Designing a minibinder for ribosome-binding factor A

This site on ribosome-binding factor A, from a Clostridiales bacterium, poses a mixed chemical problem. A binder has to cover greasy loop and helix side chains while accommodating the acids and bases beside them. Every structure and outcome here is computational, with a prediction rather than an assay deciding each verdict.

Target: MSFRIDRLNSEMRKVIADVIDNKIKDPRVTQMVSVTNVEVAKDLKTAKVYLSIFGDEDKCKATFEAIRNAAGFIRKELSVAFSEIRSVPSLEFKLDTSMQYSSKIESILEDIKNGGGNNGN

Starting binder, 71 residues: NKYKSKAGKQLYTFVEFIKNAKSIKEAEYFFKNFLFKAEVWAERGEAKEEIEELVKIAKEVFKERLKELSQ

Backbone model:
């Protein structure tokens, strides 16, 4: 059960990110958006979608609200992508100020901070 | 506007956030997010040359900004 949820979280994250990057046409989505995490509830009825949005505060707020207002469209795209699931979860969007990053990204950061590339990597 | 792809244009704009970061913590936050988004675009399989170039640029910009902020 838990490993299936983790896989669903990861796959939904990719689809939601693609929809935001490539399919939402609302002109208020002006800022760069990263979908940093998706947490599908154990009952599979809801999912929290964590977003990092970068740039000017007012434009970030407008971008966030536009994405929230597009929740129905995003959920519809999820239904198409996950046709094997009878009912995809409803979405609750959250701003993420405390991101988890891959070990690869953290390693790149630490290499640069520690003298960056002296090893030729 | 050297970059033609959505990935390239987006990532290029984000390099400027790193360049103008006001603290070491902010520069690290922007750079880690740049790398995260670059990885997302790379997994989609488009604009790989633009992404690779931008990753190199972002690393140099980040290194230089850390140096400036450490003074």
């Amino acid at each position: 059960m838990s490993f299936r949820i983790d896989r669903l979280n990861s796959e939904m994250r990719k689809v939601i990110a693609d929809v935001i990057d490539n399919k939402i046409k609302d002109p208020r989505v002006t800022q760069m958006v990263s979908v940093t995490n998706v947490e599908v509830a154990k009952d599979l009825k809801t999912a929290k979608v964590y977003l990092s949005i970068f740039g000017d505060e007012d434009k970030c707020k407008a971008t966030f609200e536009a994405i929230r207002n597009a929740a129905g469209f995003i959920r519809k795209e999820l239904s198409v992508a996950f046709s094997e699931i009878r009912s995809v979860p409803s979405l609750e969007f959250k701003l993420d100020t405390s991101m988890q990053y891959s070990s690869k990204i953290e390693s790149i950061l630490e290499d640069i901070k520690n003298g960056g590339g002296n090893n030729g990597n | 506007n050297k970059y033609k792809s959505k990935a390239g244009k987006q990532l290029y704009t984000f390099v400027e956030f790193i360049k103008n970061a006001k603290s070491i913590k902010e520069a690290e936050y922007f750079f880690k997010n740049f790398l995260f988004k670059a990885e997302v675009w790379a997994e989609r399989g488009e604009a790989k040359e633009e992404i690779e170039e931008l990753v190199k640029i972002a690393k140099e910009v980040f290194k230089e900004r850390l140096k400036e902020l450490s003074q």

The binder has three helices, and helix 2 supplies most of the contacts. Mutations always refer to the binder, and target residues are marked as such. Each variant is built on, and compared with, the best design so far.

1. In helix 2, N33 touches target F54 and M99 and hydrogen-bonds to Y101, E39 grazes target S102 and I105, and R44 salt-bridges target D21. How would you describe the predicted impact of N33A, E39S and R44D? Result: Negative, most likely. No reliable pose emerges. An aspartate facing target acids is one possible cause.

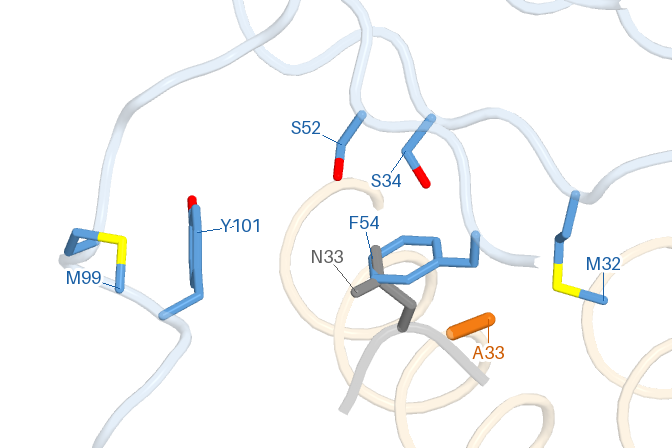
N33A near target F54, M99 and Y101, with the old side chain gray, the new one orange and target residues blue. The close-ups each come from a single predicted structure, whose polar contacts are dashed; the description keeps to bonds found in a majority of the models.

2. R44 also lies against target D18 and hydrogen-bonds to the backbone of A17. Should R44L alone bind worse? Result: Yes, it is predicted to, and its placement is uncertain. Leucine can supply neither the charge nor the hydrogen bond, which probably explains the loss.

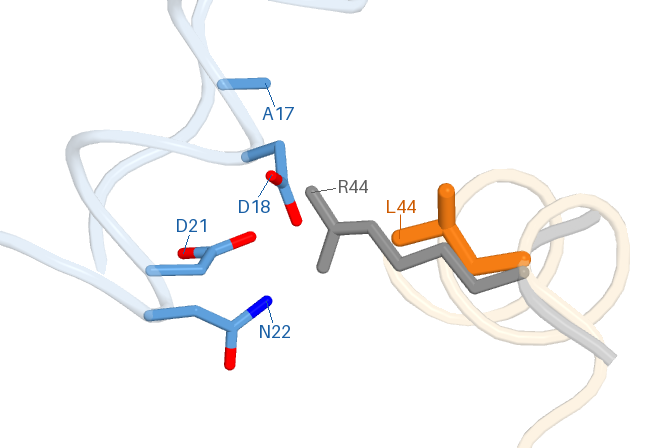
R44L laid onto the earlier design's pose, beside target A17, D18 and D21.

3. F17 in helix 1 brushes target F54 and G55, R44 pairs with target D21, and F62 in helix 3 contacts target L109 and I112. Are F17A, R44K and F62Y favourable together? Result: Unfavourable, by prediction. The model cannot settle on a complex. Keeping a positive charge at 44 is not enough in this combination.

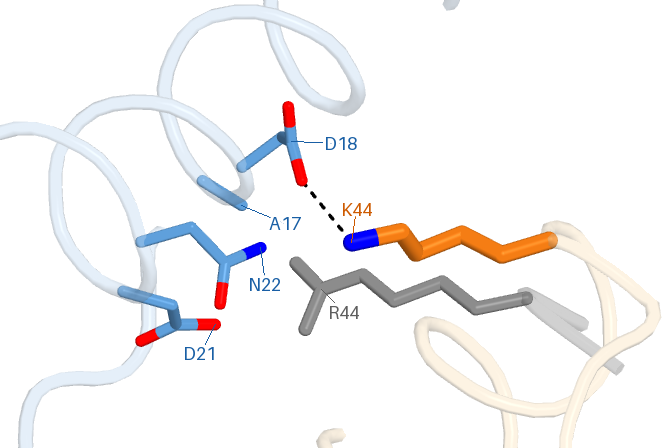
R44K beside target A17, D18 and D21.

4. T13 and V55 make no lasting target contact, whereas R44 bridges to target D21. Would T13M, R44D and V55K be expected to raise or lower binding? Result: Lower it, most likely. The pose is unresolved, and repulsion between D44 and the target acids is again a suspect.

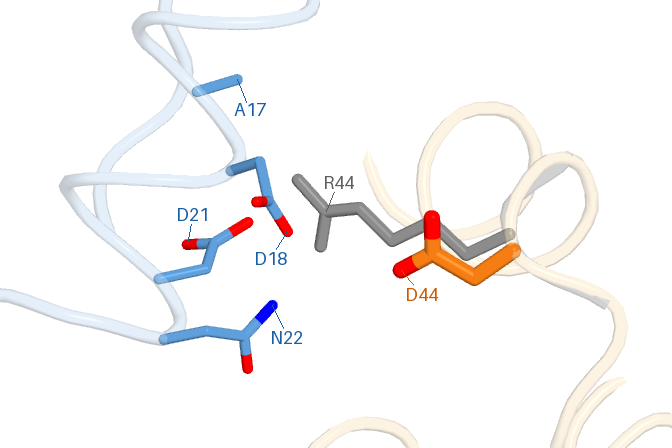
R44D laid onto the earlier design's pose, near target D18 and D21.

5. F14 in helix 1 rests on target M32 and F54, L35 in helix 2 meets target I105 and I108, and E39 is peripheral. What do F14Y, L35M and E39W do to affinity? Result: Predicted affinity decreases. No dependable structure shows why, though the larger or longer side chains may fit poorly.

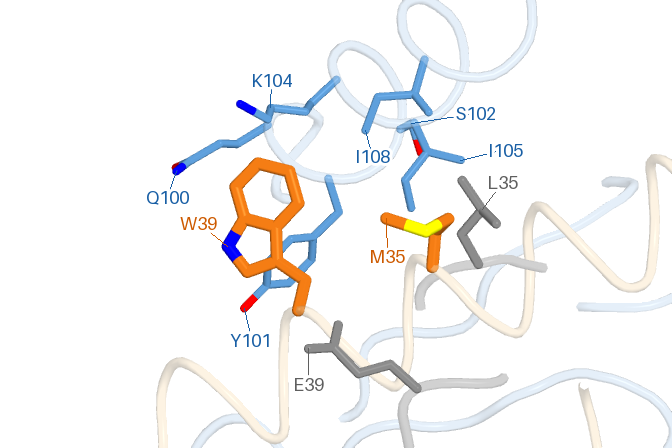
L35M and E39W near target K104, I105 and I108.

6. Q10 in helix 1 touches target M32. K32 in helix 2 lies along target Y101, I105 and L109 and salt-bridges E106, while R44 pairs with target D21. Might Q10L, K32E and R44K bind more poorly? Result: Yes, poorer binding is expected. Docking is uncertain, but reversing the charge opposite target E106 could contribute.

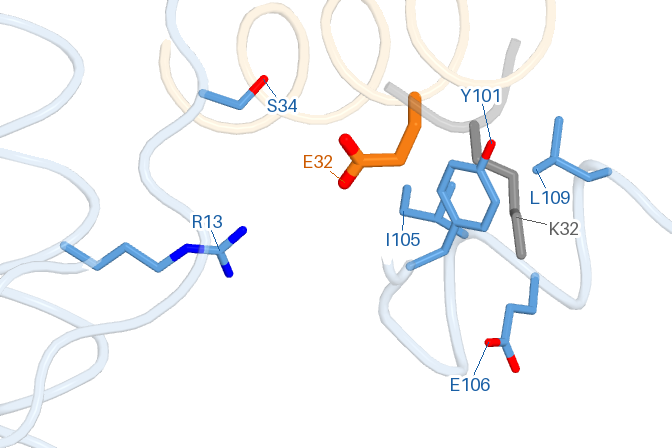
K32E near target Y101, I105, E106 and L109.

7. F30 in helix 2 contacts target F54, R44 engages target D18 and D21, and F62 covers target L109 and I112. What is the predicted impact of F30I, R44Q and F62Y? Result: Probably negative, with no clear pose. Losing an aromatic contact or a salt bridge could each matter.

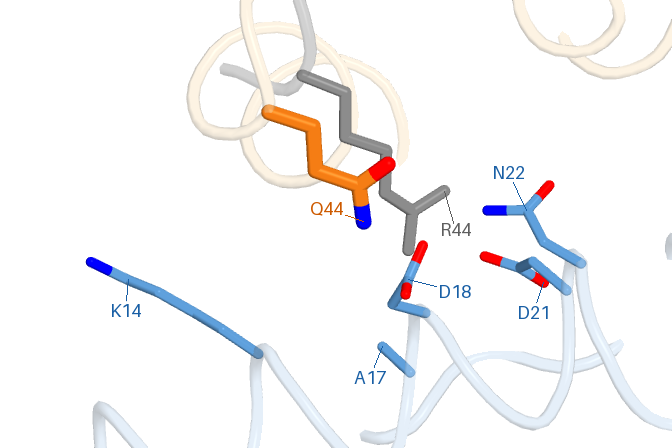
R44Q beside target A17, D18 and D21.

8. K6 in helix 1 skims target D21 and N22, and L35 meets target I105 and I108. K37 in helix 2 salt-bridges target D21 and hydrogen-bonds to the V33 backbone. Should K6N, L35V and K37E bind worse? Result: Yes, far worse in the prediction. The complex is unresolved. An acid near target D21 and a shorter side chain at 35 are both plausible liabilities.

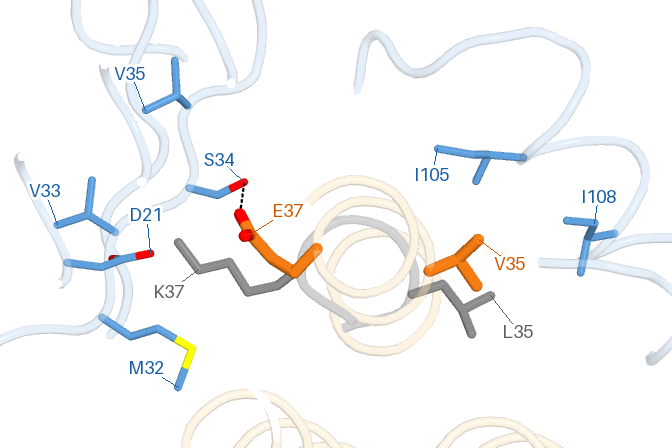
K37E and L35V with target D21, V33, I105 and I108.

9. K32 pairs with target E106, N33 hydrogen-bonds to target Y101, and K48 in helix 3 has no regular partner. Are K32R, N33A and K48L favourable? Result: Unfavourable, as modelled. There is no trustworthy pose, and the three effects cannot be separated.

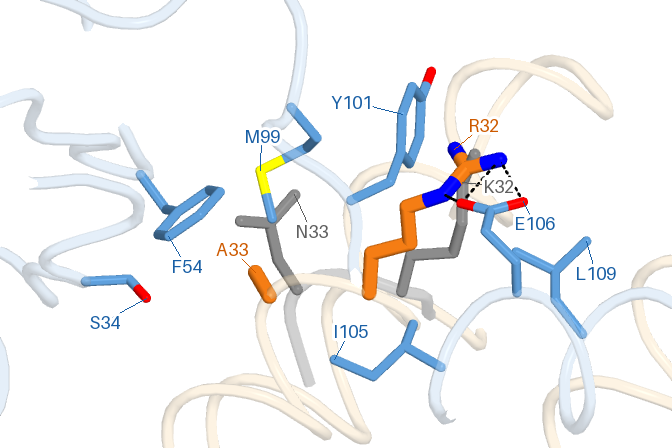
K32R and N33A near target F54, Y101 and E106.

10. K6 only skims target D21 and N22. Would K6Q be expected to raise or lower binding? Result: Neither; it would likely leave binding unchanged. Q6 hydrogen-bonds to the target D21 backbone, and binder E39 gains a salt bridge to target K104. The lysine's charge appears dispensable, but the starting design remains the best so far.

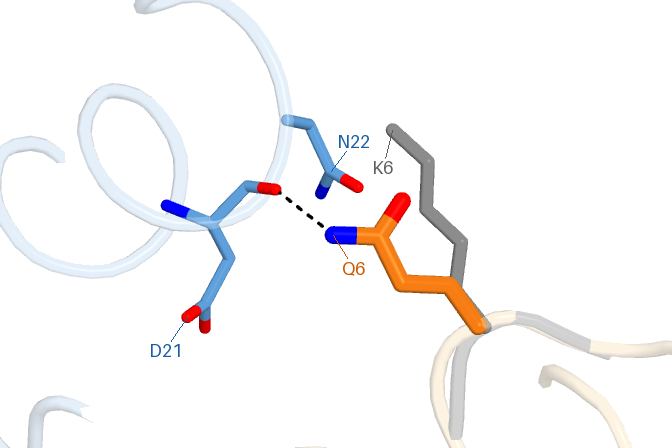
K6Q beside target D21 and N22.

11. Along helix 1, K6 is near target D21, F14 rests on target M32 and F54, and F17 brushes target F54 and G55. How do K6E, F14Y and F17H affect affinity? Result: Computed affinity falls, and the placement is unclear. An added acid near target D21, or polar groups beside a greasy patch, may be responsible.

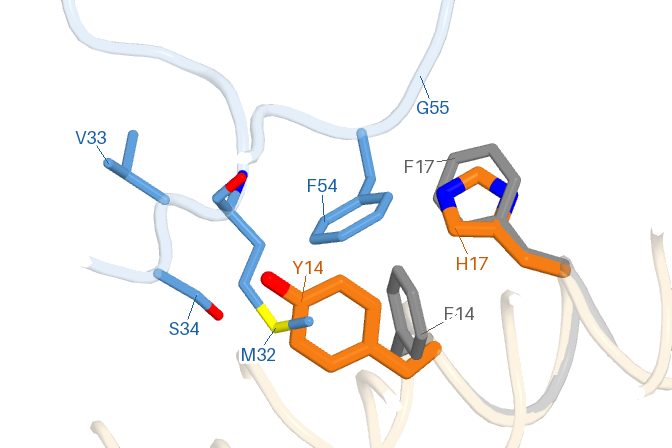
F14Y and F17H laid onto the earlier design's pose, near target M32, F54 and G55.

12. F14 and F30 both contact target F54, and L35 meets target I105 and I108. Might F14K, F30D and L35I bind more poorly? Result: Yes, that is expected. No firm pose appears. Charged groups are presumably poor replacements for rings against a hydrophobic surface.

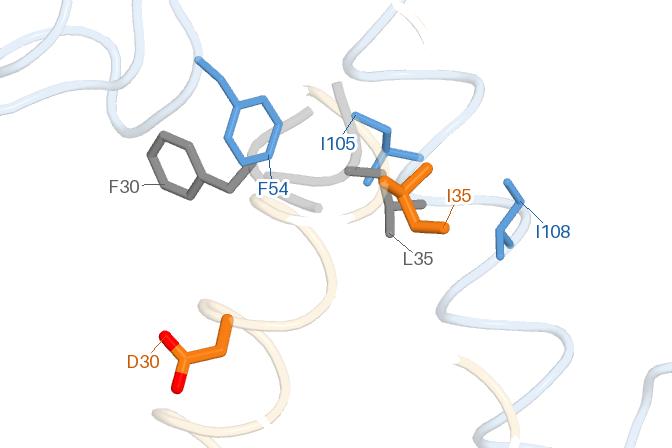
L35I and F30D with target F54, I105 and I108.

13. F14 and helix 2's Y29 touch target F54, while K37 bonds to target D21 and V33. What is the predicted impact of F14M, Y29H and K37I? Result: Negative, most likely. With the pose in doubt, altered packing around target F54 is only a candidate explanation.

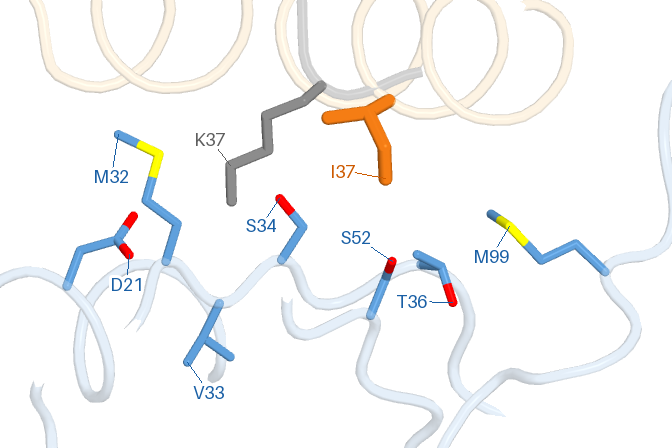
K37I near target D21, M32 and V33.

14. K6 sits at the edge of the interface, by target D21 and N22. Should K6I bind worse? Result: No, it is predicted to bind better, and it becomes the best design so far. I6 still only grazes those residues. Binder Q10 gains a hydrogen bond to target D21, F36 trades target I105 for M99, and N33 loses target M99. The benefit may be indirect, since contacts at position 6 do not explain it.

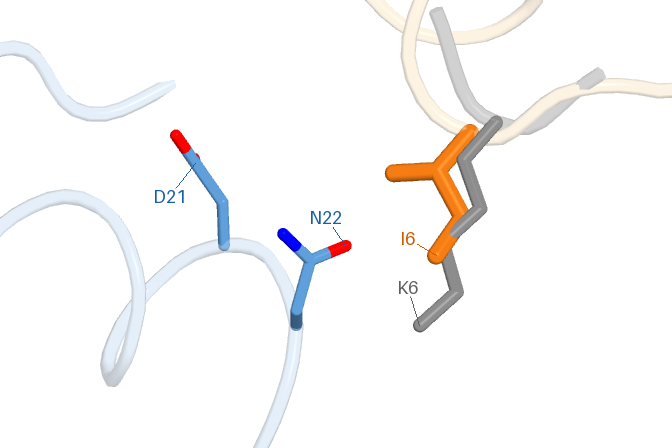
K6I beside target D21 and N22.

15. In the K6I design, N33 touches target F54 and hydrogen-bonds to Y101. Is N33A alone favourable? Result: Strongly unfavourable, by prediction, and no convincing pose remains. In this background, the asparagine's hydrogen bond or packing seems to help seat helix 2.

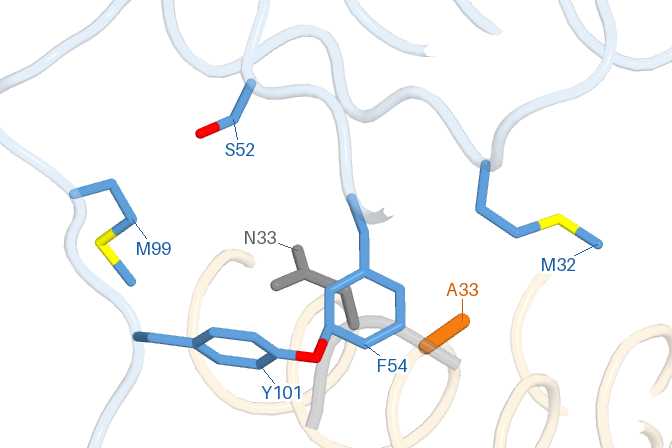
N33A near target F54, M99 and Y101.

16. F14 rests on target M32 and F54. Would F14L be expected to raise or lower binding? Result: Probably neither, and it is not kept. Leucine retains both contacts, suggesting that hydrophobic bulk suffices without a ring. Elsewhere, binder Y29 gains target M99, F36 moves from target M99 to Y101, and W41 loses target N22.

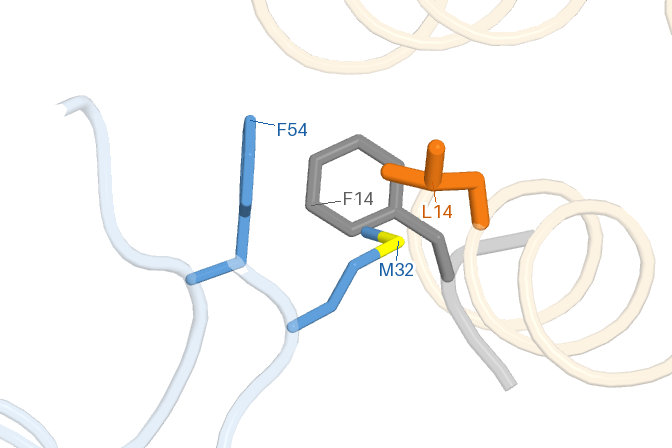
F14L against target M32 and F54.

17. F31 in helix 2 contacts target I108 and I112, K37 engages target D21, M32 and V33, and F62 covers target L109 and I112. How do F31M, K37M and F62M affect affinity? Result: Predicted affinity drops sharply, leaving no reliable pose. Flexible methionines may cover the target helix less well than the two rings.

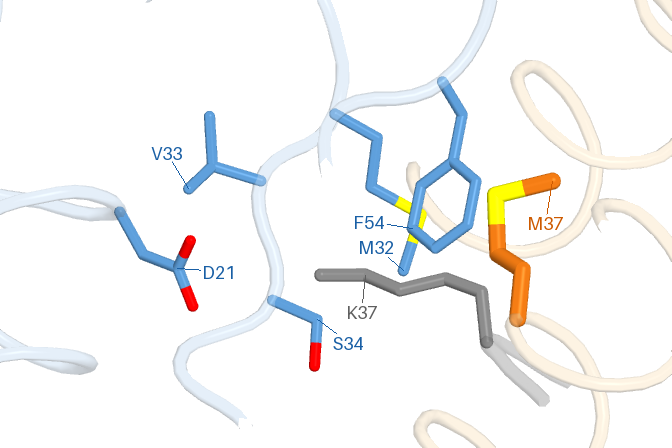
K37M near target D21, M32 and V33.

18. K9 in helix 1 and K56 in helix 3 have no lasting target contacts, while N33 touches target F54 and bonds to Y101. Might K9R, N33A and K56P bind more poorly? Result: No; much better binding is expected, and all three are carried forward. A33 keeps target F54 but loses Y101, and neither R9 nor P56 makes steady contact. Binder T13 gains target M32, Y29 gains target M99, and F36 swaps target M99 for T36. Binder F17 loses target G55, and K37 loses target M32. Because N33A alone does badly, K9R, K56P or both evidently change its effect, though the contacts do not show how.

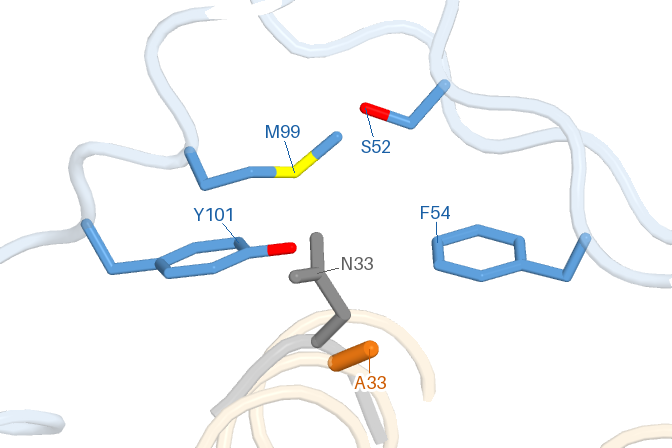
N33A with target S52, F54, M99 and Y101.

19. K37 salt-bridges target D21 and hydrogen-bonds to the V33 backbone. What is the predicted impact of K37V? Result: Negligible, most likely, so K37 stays. The pose shifts and V37 meets target F54. Binder R9 now bonds to target D21 and N22, and I6 reaches target D18, perhaps compensating. Binder Q10, F30 and K32 lose target D21, F54 and Y101, respectively.

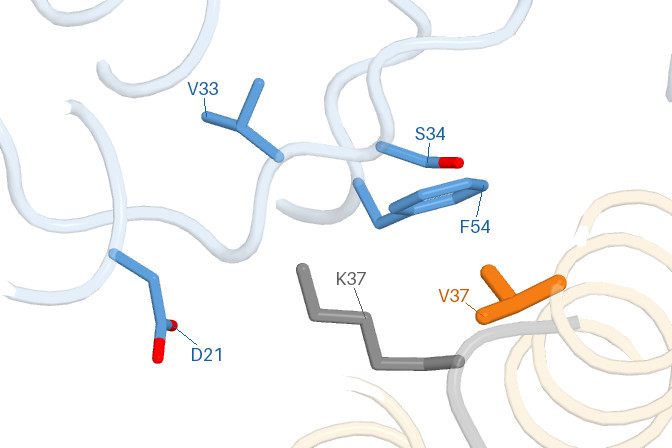
K37V with target D21, V33 and F54.

The best design overall is variant 18, carrying K6I, K9R, N33A and K56P. It has a confidently modelled interface and is predicted to bind far better than the start.

Final binder: NKYKSIAGRQLYTFVEFIKNAKSIKEAEYFFKAFLFKAEVWAERGEAKEEIEELVPIAKEVFKERLKELSQ

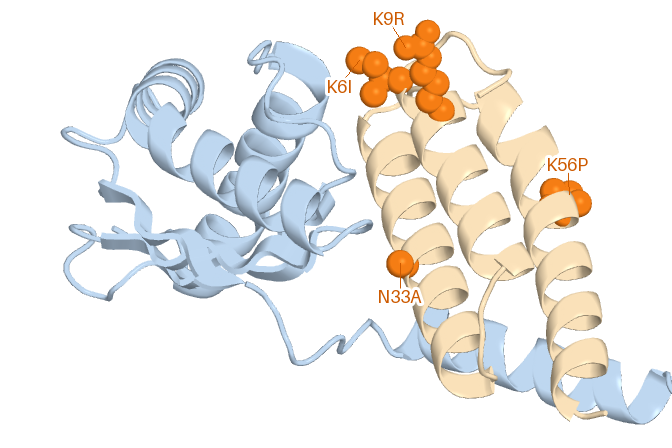
The final complex, with the target pale blue, the binder pale orange and side chains that differ from the start as orange spheres.

For this target, the predictions favor hydrophobic cover on two patches. Binder F14, Y29 and F30 gather around target F54, with leucine also acceptable at 14. Binder F31, L35 and F62 cover target I105, I108, L109 and I112, and F36 lies across target S34 to T36. Apart from F14, none of these is tested alone.

The predictions also favor complementary charges. Binder R44 faces target D18 and D21 and resists every replacement tried, although only leucine is tested alone. Binder K32 pairs with target E106, and E28 with target K113. K37 can give way to valine, apparently when R9 takes over at target D21. Isoleucine is preferred at 6, while alanine at 33 is favored only alongside R9 and P56. On the weaker evidence of combined mutations, avoid acids facing target D18, D21 or E106, and avoid charged side chains in place of the rings on target F54.